The target is YhcF, a DNA-binding transcriptional regulator of the GntR family from Erysipelotrichales. The site spans helices, loops and a short stretch of strand, mixing charged side chains with a hydrophobic patch.

Target sequence: MNDFHANTPIYLQVMDDIKMQIMNGTLKPGDKLPSVRELASTLEVNPNTIQRAFVELEREGFMRTERAVGRFVADNQALIDECRDKQIKKIITLFIEQMQQLGISKEEILQYLKEDDYGRINSYSELK

Starting antibody Fv: VH: QVQLVQSGAEVKKPGASVKVSCKASGYTFPTYNMHWVRQAPGQGLEWMGYILALFNVAKYNEKFRGKATMTSDTSASTAYMELSSLRSDDTAVYYCARDDSDKFYLDYWGQGTTVTVSS VL: DIVMTQSPSTLSASVGDRVTITCKASQDIDNELAWYQQKPGKAPKLLISDASSLQSGVPSRFSGSGSGTEFTLTISSLQPDDFATYFCQQDKSSPLTFGQGTKLEIK

In silico complex, binder last:
């Protein structure tokens, strides 16, 4: 991921990306993560930036470290579920706010959603 | 058991393109870099680049920038490398290889895909 | 780019011999070097990482040493199965680079 936003610290963007992949199931509890060195090289960022992101993820309970072995997604499904719910609510709130800036009422938003051509899922592999 | 299985041999004419696949099994595909290495007949090994599916980021040896395109499909645990505007000197065996997610040491290799470009 | 130069290009030896293959880097790479074995028609196999760390399943007759710019791969008692081409590779700097290879021929 080479498209970091200039107005947000890079380590937070790395954290958010990893958390998203844990929340959507791409990364599962027990999965091994790349080393600081490999990831810093891949993303073209300072190793200290990756180290900070990993320390904070571990502090938040998303990662655990096994000395001399590596870093892994923590087995903390309750935290993952809570984080996912908060993220869903945040996205919904932002969506509603942006629609209301267009002058659209909540009732109208619901009517648009009932029409359901937006981002329609066209395969069973996308329906989880 | 880690296994990398590549698509079959290809014969192409100059100017065509080719897409080689590398299906991975036995490990967490998105968190390991998948490298591509070529070996022209009777020659040594030449690193082309890699992809990390976790961040959907590909890194290229500058020699192959614009020639090779590396992509992945996480749901299929498969990496792809496409070569464009093929020339006869693109004739080679192309390997996919995984690094060990710690350093850039290539600990498991695919069986290789022979691409032959002839007029 | 870091140039990796192997010597000799071809080495002939008998079963039981102690053989040494040298790899020289064009700049300091600390211990960031791997050795690979490749047999005809097959993919390379990782033998040694970090200059001296033997990979699992690799016979103990293989050993690596060195740091900085000069590295060696040693086979203490050559076996018939060791007929192959050997490559070194640095992982210190992008692009990753390999030595040109050393073909080990058994007399």
């Amino acid at each position: 991921m080479n498209d970091f936003h200039a107005n947000t610290p890079i380590y937070l963007q790395v954290m958010d990306d990893i958390k998203m992949q844990i929340m959507n199931g791409t990364l599962k509890p027990g999965d091994k993560l790349p080393s600081v060195r490999e990831l810093a090289s891949t993303l073209e960022v300072n190793p200290n930036t990756i180290q900070r992101a990993f320390v904070e993820l571990e502090r938040e309970g998303f990662m655990r470290t096994e000395r001399a072995v590596g870093r892994f997604v923590a087995d903390n499904q309750a935290l993952i579920d809570e984080c996912r719910d908060k993220q869903i609510k945040k996205i919904i709130t932002l969506f509603i706010e942006q629609m209301q800036q267009l002058g659209i009422s909540k009732e109208e938003i619901l009517q648009y959603l009932k029409e359901d051509d937006y981002g329609r899922i066209n395969s069973y592999s996308e329906l989880k | 058991q880690v296994q990398l299985v590549q698509s079959g041999a290809e014969v192409k004419k100059p100017g065509a393109s080719v897409k080689v696949s590398c299906k991975a099994s036995g490990y967490t595909f998105p968190t390991y870099n998948m490298h591509w290495v070529r070996q022209a007949p009777g020659q040594g090994l030449e690193w082309m680049g890699y992809i990390l599916a976790l961040f959907n980021v590909a890194k290229y040896n500058e020699k192959f920038r614009g020639k090779a395109t590396m992509t992945s499909d996480t749901s299929a645990s498969t990496a792809y490398m496409e070569l464009s505007s093929l020339r006869s000197d693109d004739t080679a065996v192309y390997y996919c290889a995984r690094d060990d997610s710690d350093k850039f040491y290539l600990d498991y290799w695919g069986q290789g895909t022979t691409v032959t470009v002839s007029s | 780019d870091i140039v990796m130069t192997q010597s000799p290009s071809t080495l002939s030896a008998s079963v039981g011999d102690r053989v040494t293959i040298t790899c020289k880097a064009s700049q300091d790479i600390d211990n960031e070097l791997a050795w690979y074995q490749q047999k005809p028609g097959k993919a390379p196999k990782l033998l040694i990482s970090d200059a001296s760390s033997l990979q699992s399943g690799v016979p103990s007759r293989f050993s690596g040493s060195g740091s900085g710019t000069e590295f060696t791969l040693t086979i203490s008692s050559l076996q018939p199965d060791d007929f192959a081409t050997y490559f070194c590779q640095q992982d210190k700097s992008s692009p990753l680079t390999f030595g040109q290879g050393t073909k080990l021929e058994i007399k």

Numbering is sequential along each chain. Binder residues are marked VH or VL, and unmarked residues belong to the target. Every structure and outcome here is computed rather than measured, so treat each as a plausible guess.

## VH position 100

In CDR-H3, what does VH D100->R do? The predicted effect is negative. The aspartate sits near the target's like-charged E38, so arginine might seem a natural partner, but this variant cannot be placed reliably on the target. Charge alone does not explain the result.

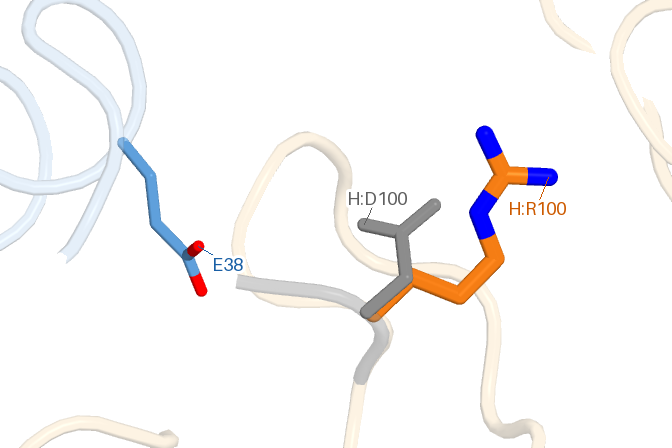
VH D100->R beside target E38, with the old side chain gray, the new one orange and the target blue. The close-ups each come from a single predicted structure, whose polar contacts are dashed; only those that persist from model to model count as bonds in the text.

## VH position 103

Does the conservative VH K103->R matter? Predicted binding is about the same. Arginine adds packing against R37 but, like lysine, puts a positive charge beside it. The starting design remains the current lead.

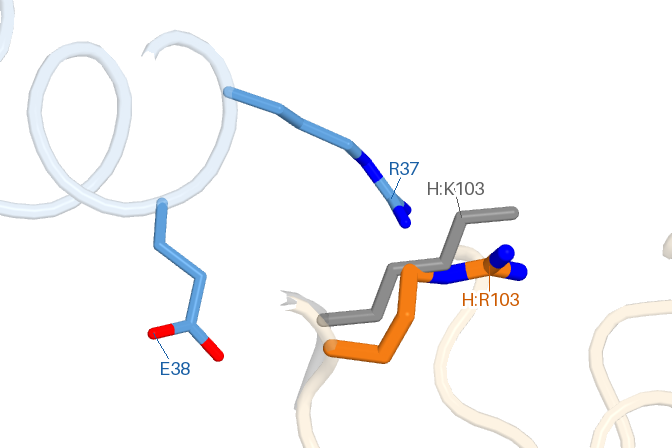
VH K103->R with target R37 and E38.

## VL position 91

What follows from VL D91->S in CDR-L3? Predicted binding is much stronger, and this variant becomes the current lead. Serine gives up a salt bridge to R37 while keeping the backbone hydrogen bond to it, and VH F104 gains a backbone hydrogen bond to E38. Perhaps a small, neutral residue lets CDR-H3 settle better, while VL E32 still supplies a charged partner for R37.

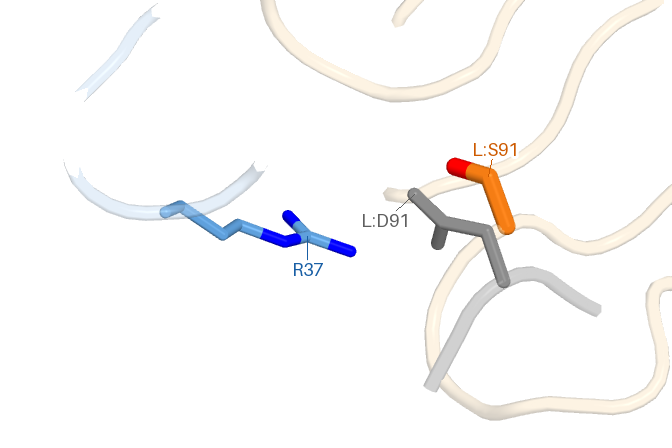
VL D91->S with target R37.

## VH 33 and VL 32

How do VH N33->H and VL E32->D fare together? The calculation favors the pair, and both enter the current lead. In CDR-H1, asparagine hydrogen-bonds to E38; histidine keeps that bond, rests against E38 and also bonds to T42. In CDR-L1, either acid forms a salt bridge with R37. The new contacts point toward histidine, but this variant cannot separate the two substitutions.

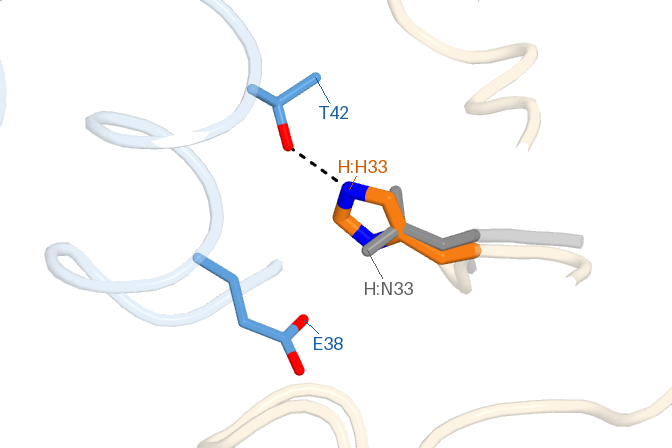
VH N33->H with target E38 and T42.

## VH position 102

What is one extra methylene worth in VH D102->E? The predicted effect is positive, and the substitution is carried forward. The backbone hydrogen bonds to S35 and E38 persist, while glutamate adds salt bridges to K32 and R71. Neighboring VH S101 also gains a hydrogen bond to K32. The longer acid apparently reaches charges that aspartate cannot.

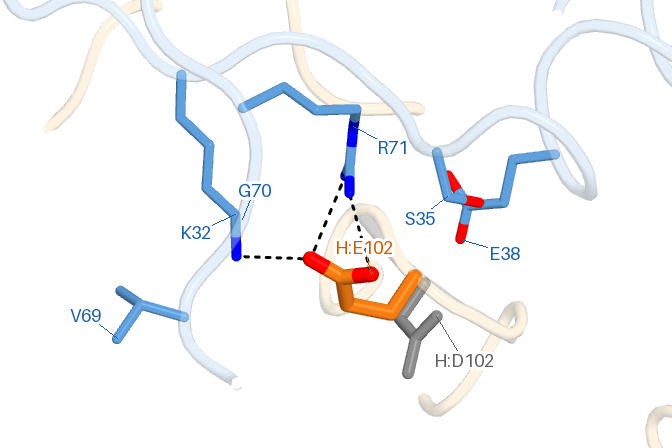
VH D102->E with target K32, S35, E38 and R71.

## VH positions 33 and 57

What if VH H33->K is combined with VH V57->S? The calculation strongly disfavors this variant. In the current lead, histidine bonds to E38 and T42, and the CDR-H2 valine lies against T42. No dependable arrangement emerges for their replacements. Losing the fit around T42 is a possible cause, though neither substitution can be blamed alone.

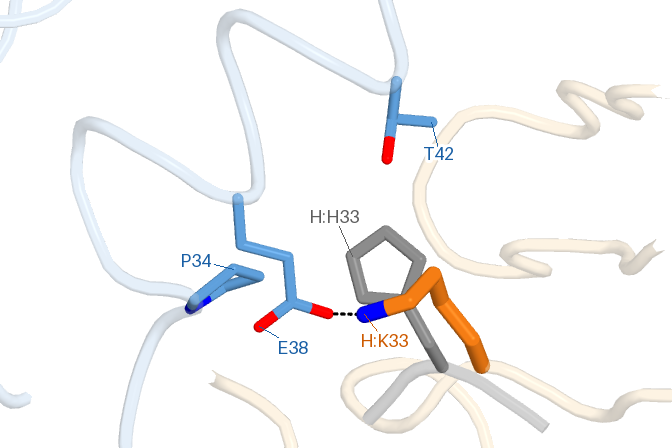
VH H33->K with target P34, E38 and T42.

## VH position 52

How does the site respond to an isomer, VH L52->I? Predicted binding is much weaker. This CDR-H2 leucine nestles against P34 and T42, whereas the isoleucine variant has no trustworthy placement. Branching nearer the backbone may spoil a close fit, even with similar hydrophobicity.

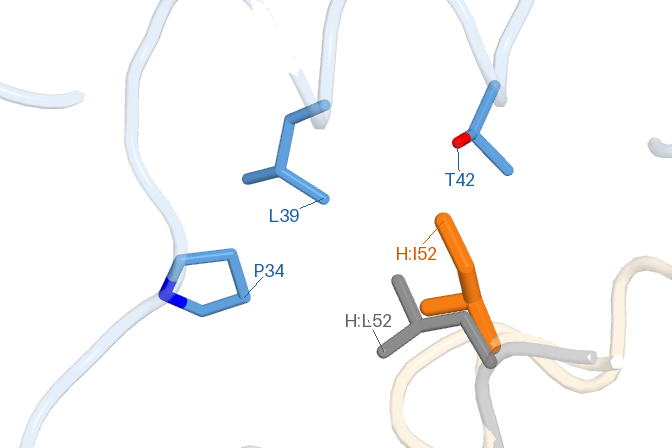
VH L52->I with target P34, L39 and T42.

## VH positions 31 and 102

What do two aromatics, VH T31->F and VH E102->W, bring? The predicted effect is strongly negative. Threonine hydrogen-bonds to the backbone of K32, and glutamate pairs with K32 and R71. The bulky replacements lack the hydroxyl and the charge for those roles, but their positions are uncertain and their separate costs unknown.

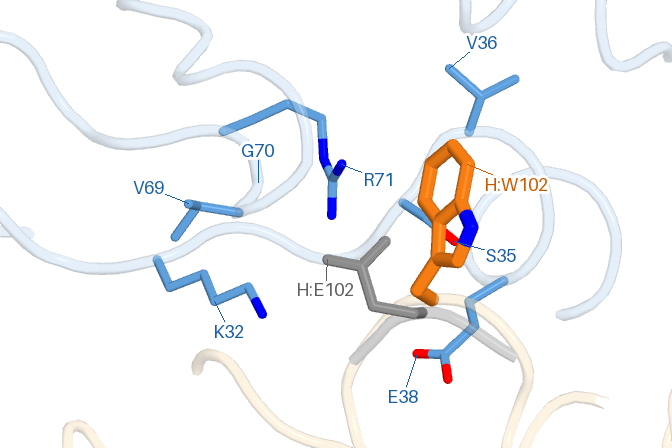
VH E102->W, laid onto the earlier design's pose, with target K32, S35, E38 and R71.

## VH positions 101 and 103

Where do VH S101->H and VH K103->I take us? Predicted binding is weaker. Histidine lies along K32, L33 and P34, and isoleucine stays against R37 without the charge repulsion. However, serine's bonds to K32 and R71 disappear, as do the VH H33 hydrogen bond to E38 and the VH E102 salt bridge to R71. Together, the substitutions seem to cost more in polar contacts than they repay in packing.

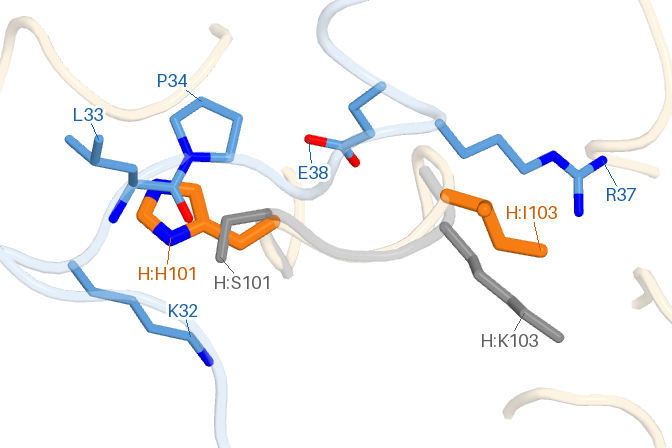
VH S101->H and VH K103->I with target K32, L33, P34, R37 and E38.

## VH 99 and VL 32

What happens with VH D99->E plus VL D32->A? The pair is heavily disfavored by the calculation. One substitution lengthens an acid already near E38, and the other removes the acid paired with R37. Either could hurt, and the modelled complex is too uncertain to say more.

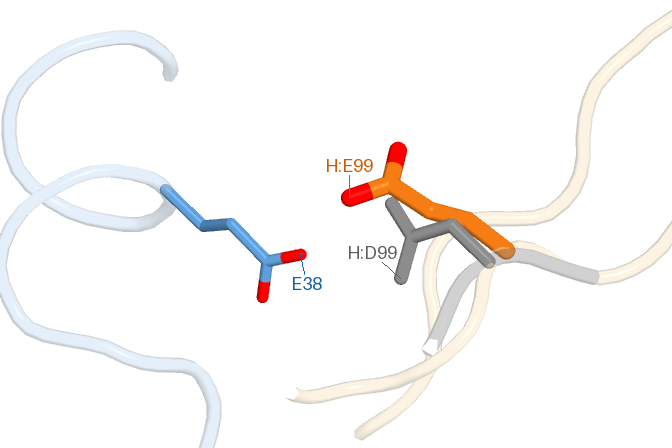
VH D99->E with target E38.

## VH position 101

And VH S101->L on its own? The predicted effect is neutral, so the current lead keeps serine. Leucine trades the hydrogen bond to K32 for packing along K32, L33 and P34, while backbone bonds to S35 and R71 remain. The gain and loss appear to balance.

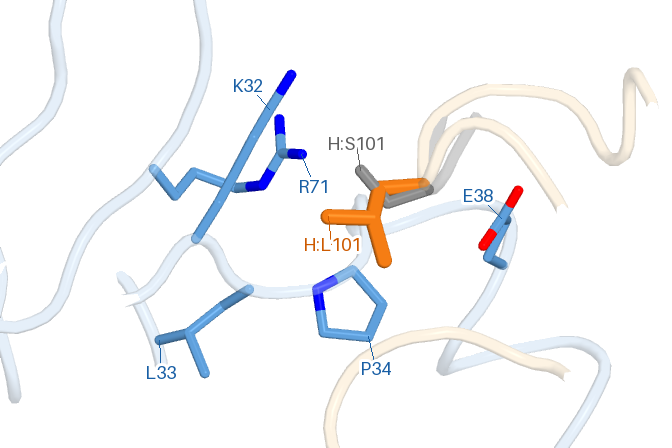
VH S101->L with target K32, L33, P34 and R71.

## VH position 99

What comes of removing a charge with VH D99->Y? Predicted binding is far weaker. Tyrosine relieves the like-charge pairing with E38 and leans against that residue. Yet VH H33 loses its hydrogen bond and packing with E38, and VH Y50 loses its packing with T42. The large ring probably crowds out more useful contacts.

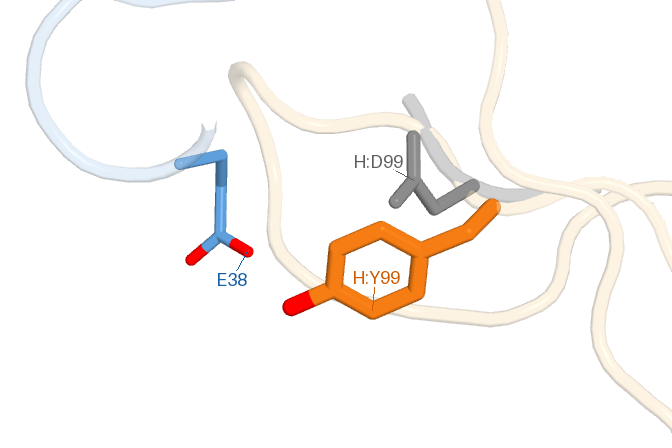
VH D99->Y with target E38.

## Histidine at VH 102

How does VH E102->H compare with the current lead? The calculation disfavors it by a wide margin. The backbone bonds to S35 and E38 survive, but the salt bridges to K32 and R71 vanish. Hydrogen bonds from VH H33 to E38 and from VH S101 to K32 go too. This suggests that the acidic side chain matters, beyond what the backbone provides.

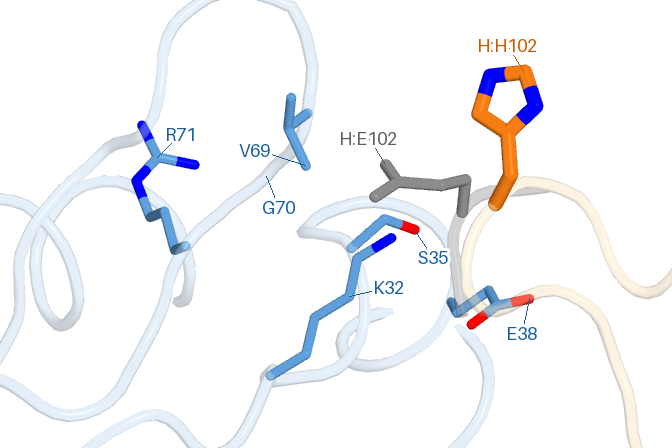
VH E102->H with target K32, S35, E38 and R71.

## VL position 32

Does going back with VL D32->E make a difference? Predicted binding is essentially unchanged, and aspartate stays. Both acids pair with R37, although VH K103 loses its contact with that residue in this variant. By inference, VH N33->H probably supplies the gain in the earlier paired variant.

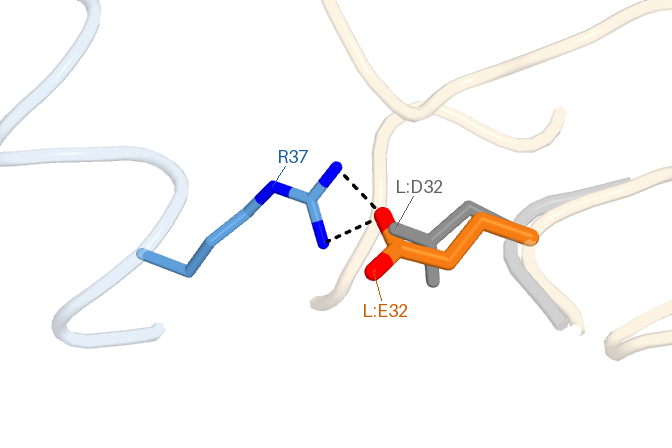
VL D32->E with target R37.

## VH position 32

What about VH Y32->S in CDR-H1? The predicted effect is negative. Tyrosine rests on K32, while serine makes no consistent contact with the target. VH S101 also loses its bond to K32, and VH E102 its bridge to R71, so the ring may brace this polar network.

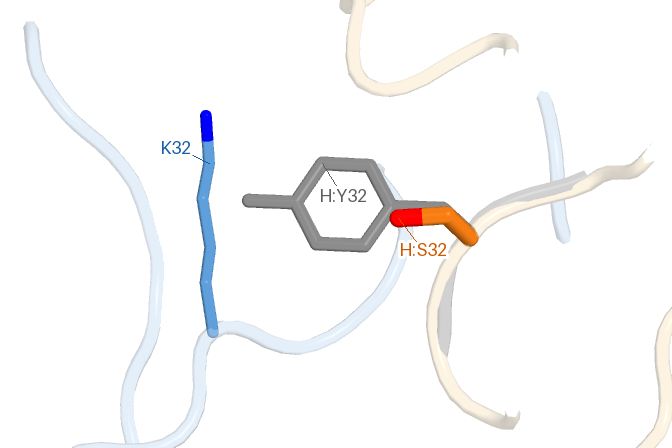
VH Y32->S with target K32.

## What the target wants

The best design overall carries VH N33->H, VH D102->E, VL E32->D and VL D91->S. Its predicted binding is much stronger than that of the starting design, and its interface is modelled with moderate confidence.

Its sequence: VH: QVQLVQSGAEVKKPGASVKVSCKASGYTFPTYHMHWVRQAPGQGLEWMGYILALFNVAKYNEKFRGKATMTSDTSASTAYMELSSLRSDDTAVYYCARDDSEKFYLDYWGQGTTVTVSS VL: DIVMTQSPSTLSASVGDRVTITCKASQDIDNDLAWYQQKPGKAPKLLISDASSLQSGVPSRFSGSGSGTEFTLTISSLQPDDFATYFCQQSKSSPLTFGQGTKLEIK

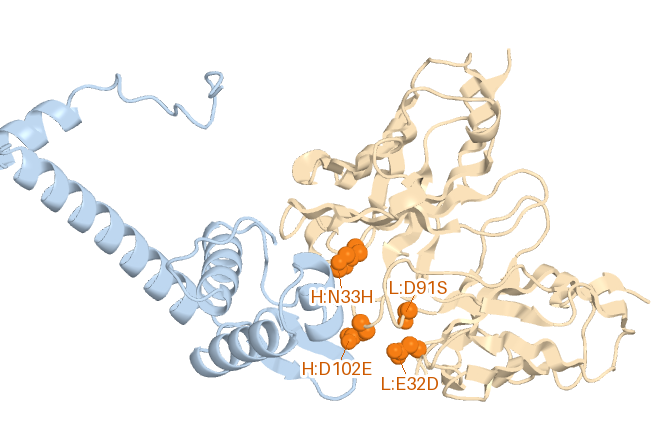
The whole final complex, with the target pale blue, the binder pale orange and side chains that differ from the start as orange spheres.

The predictions favor a long acid at VH 102 to reach K32 and R71, a small neutral residue at VL 91, and probably histidine at VH 33 to link E38 and T42. They also favor keeping leucine at VH 52 against P34 and T42, and tyrosine at VH 32 against K32. VH F55 covers the hydrophobic patch of I18, L39 and L43, though no variant tests it.

There is room for either acid at VL 32, serine or leucine at VH 101, and lysine or arginine at VH 103. The predictions argue against isoleucine at VH 52, rings at VH 102, and added packing that displaces polar contacts. They also prefer the aspartates at VH 99 and VH 100 to the larger residues tried, despite the nearby negative charge of E38.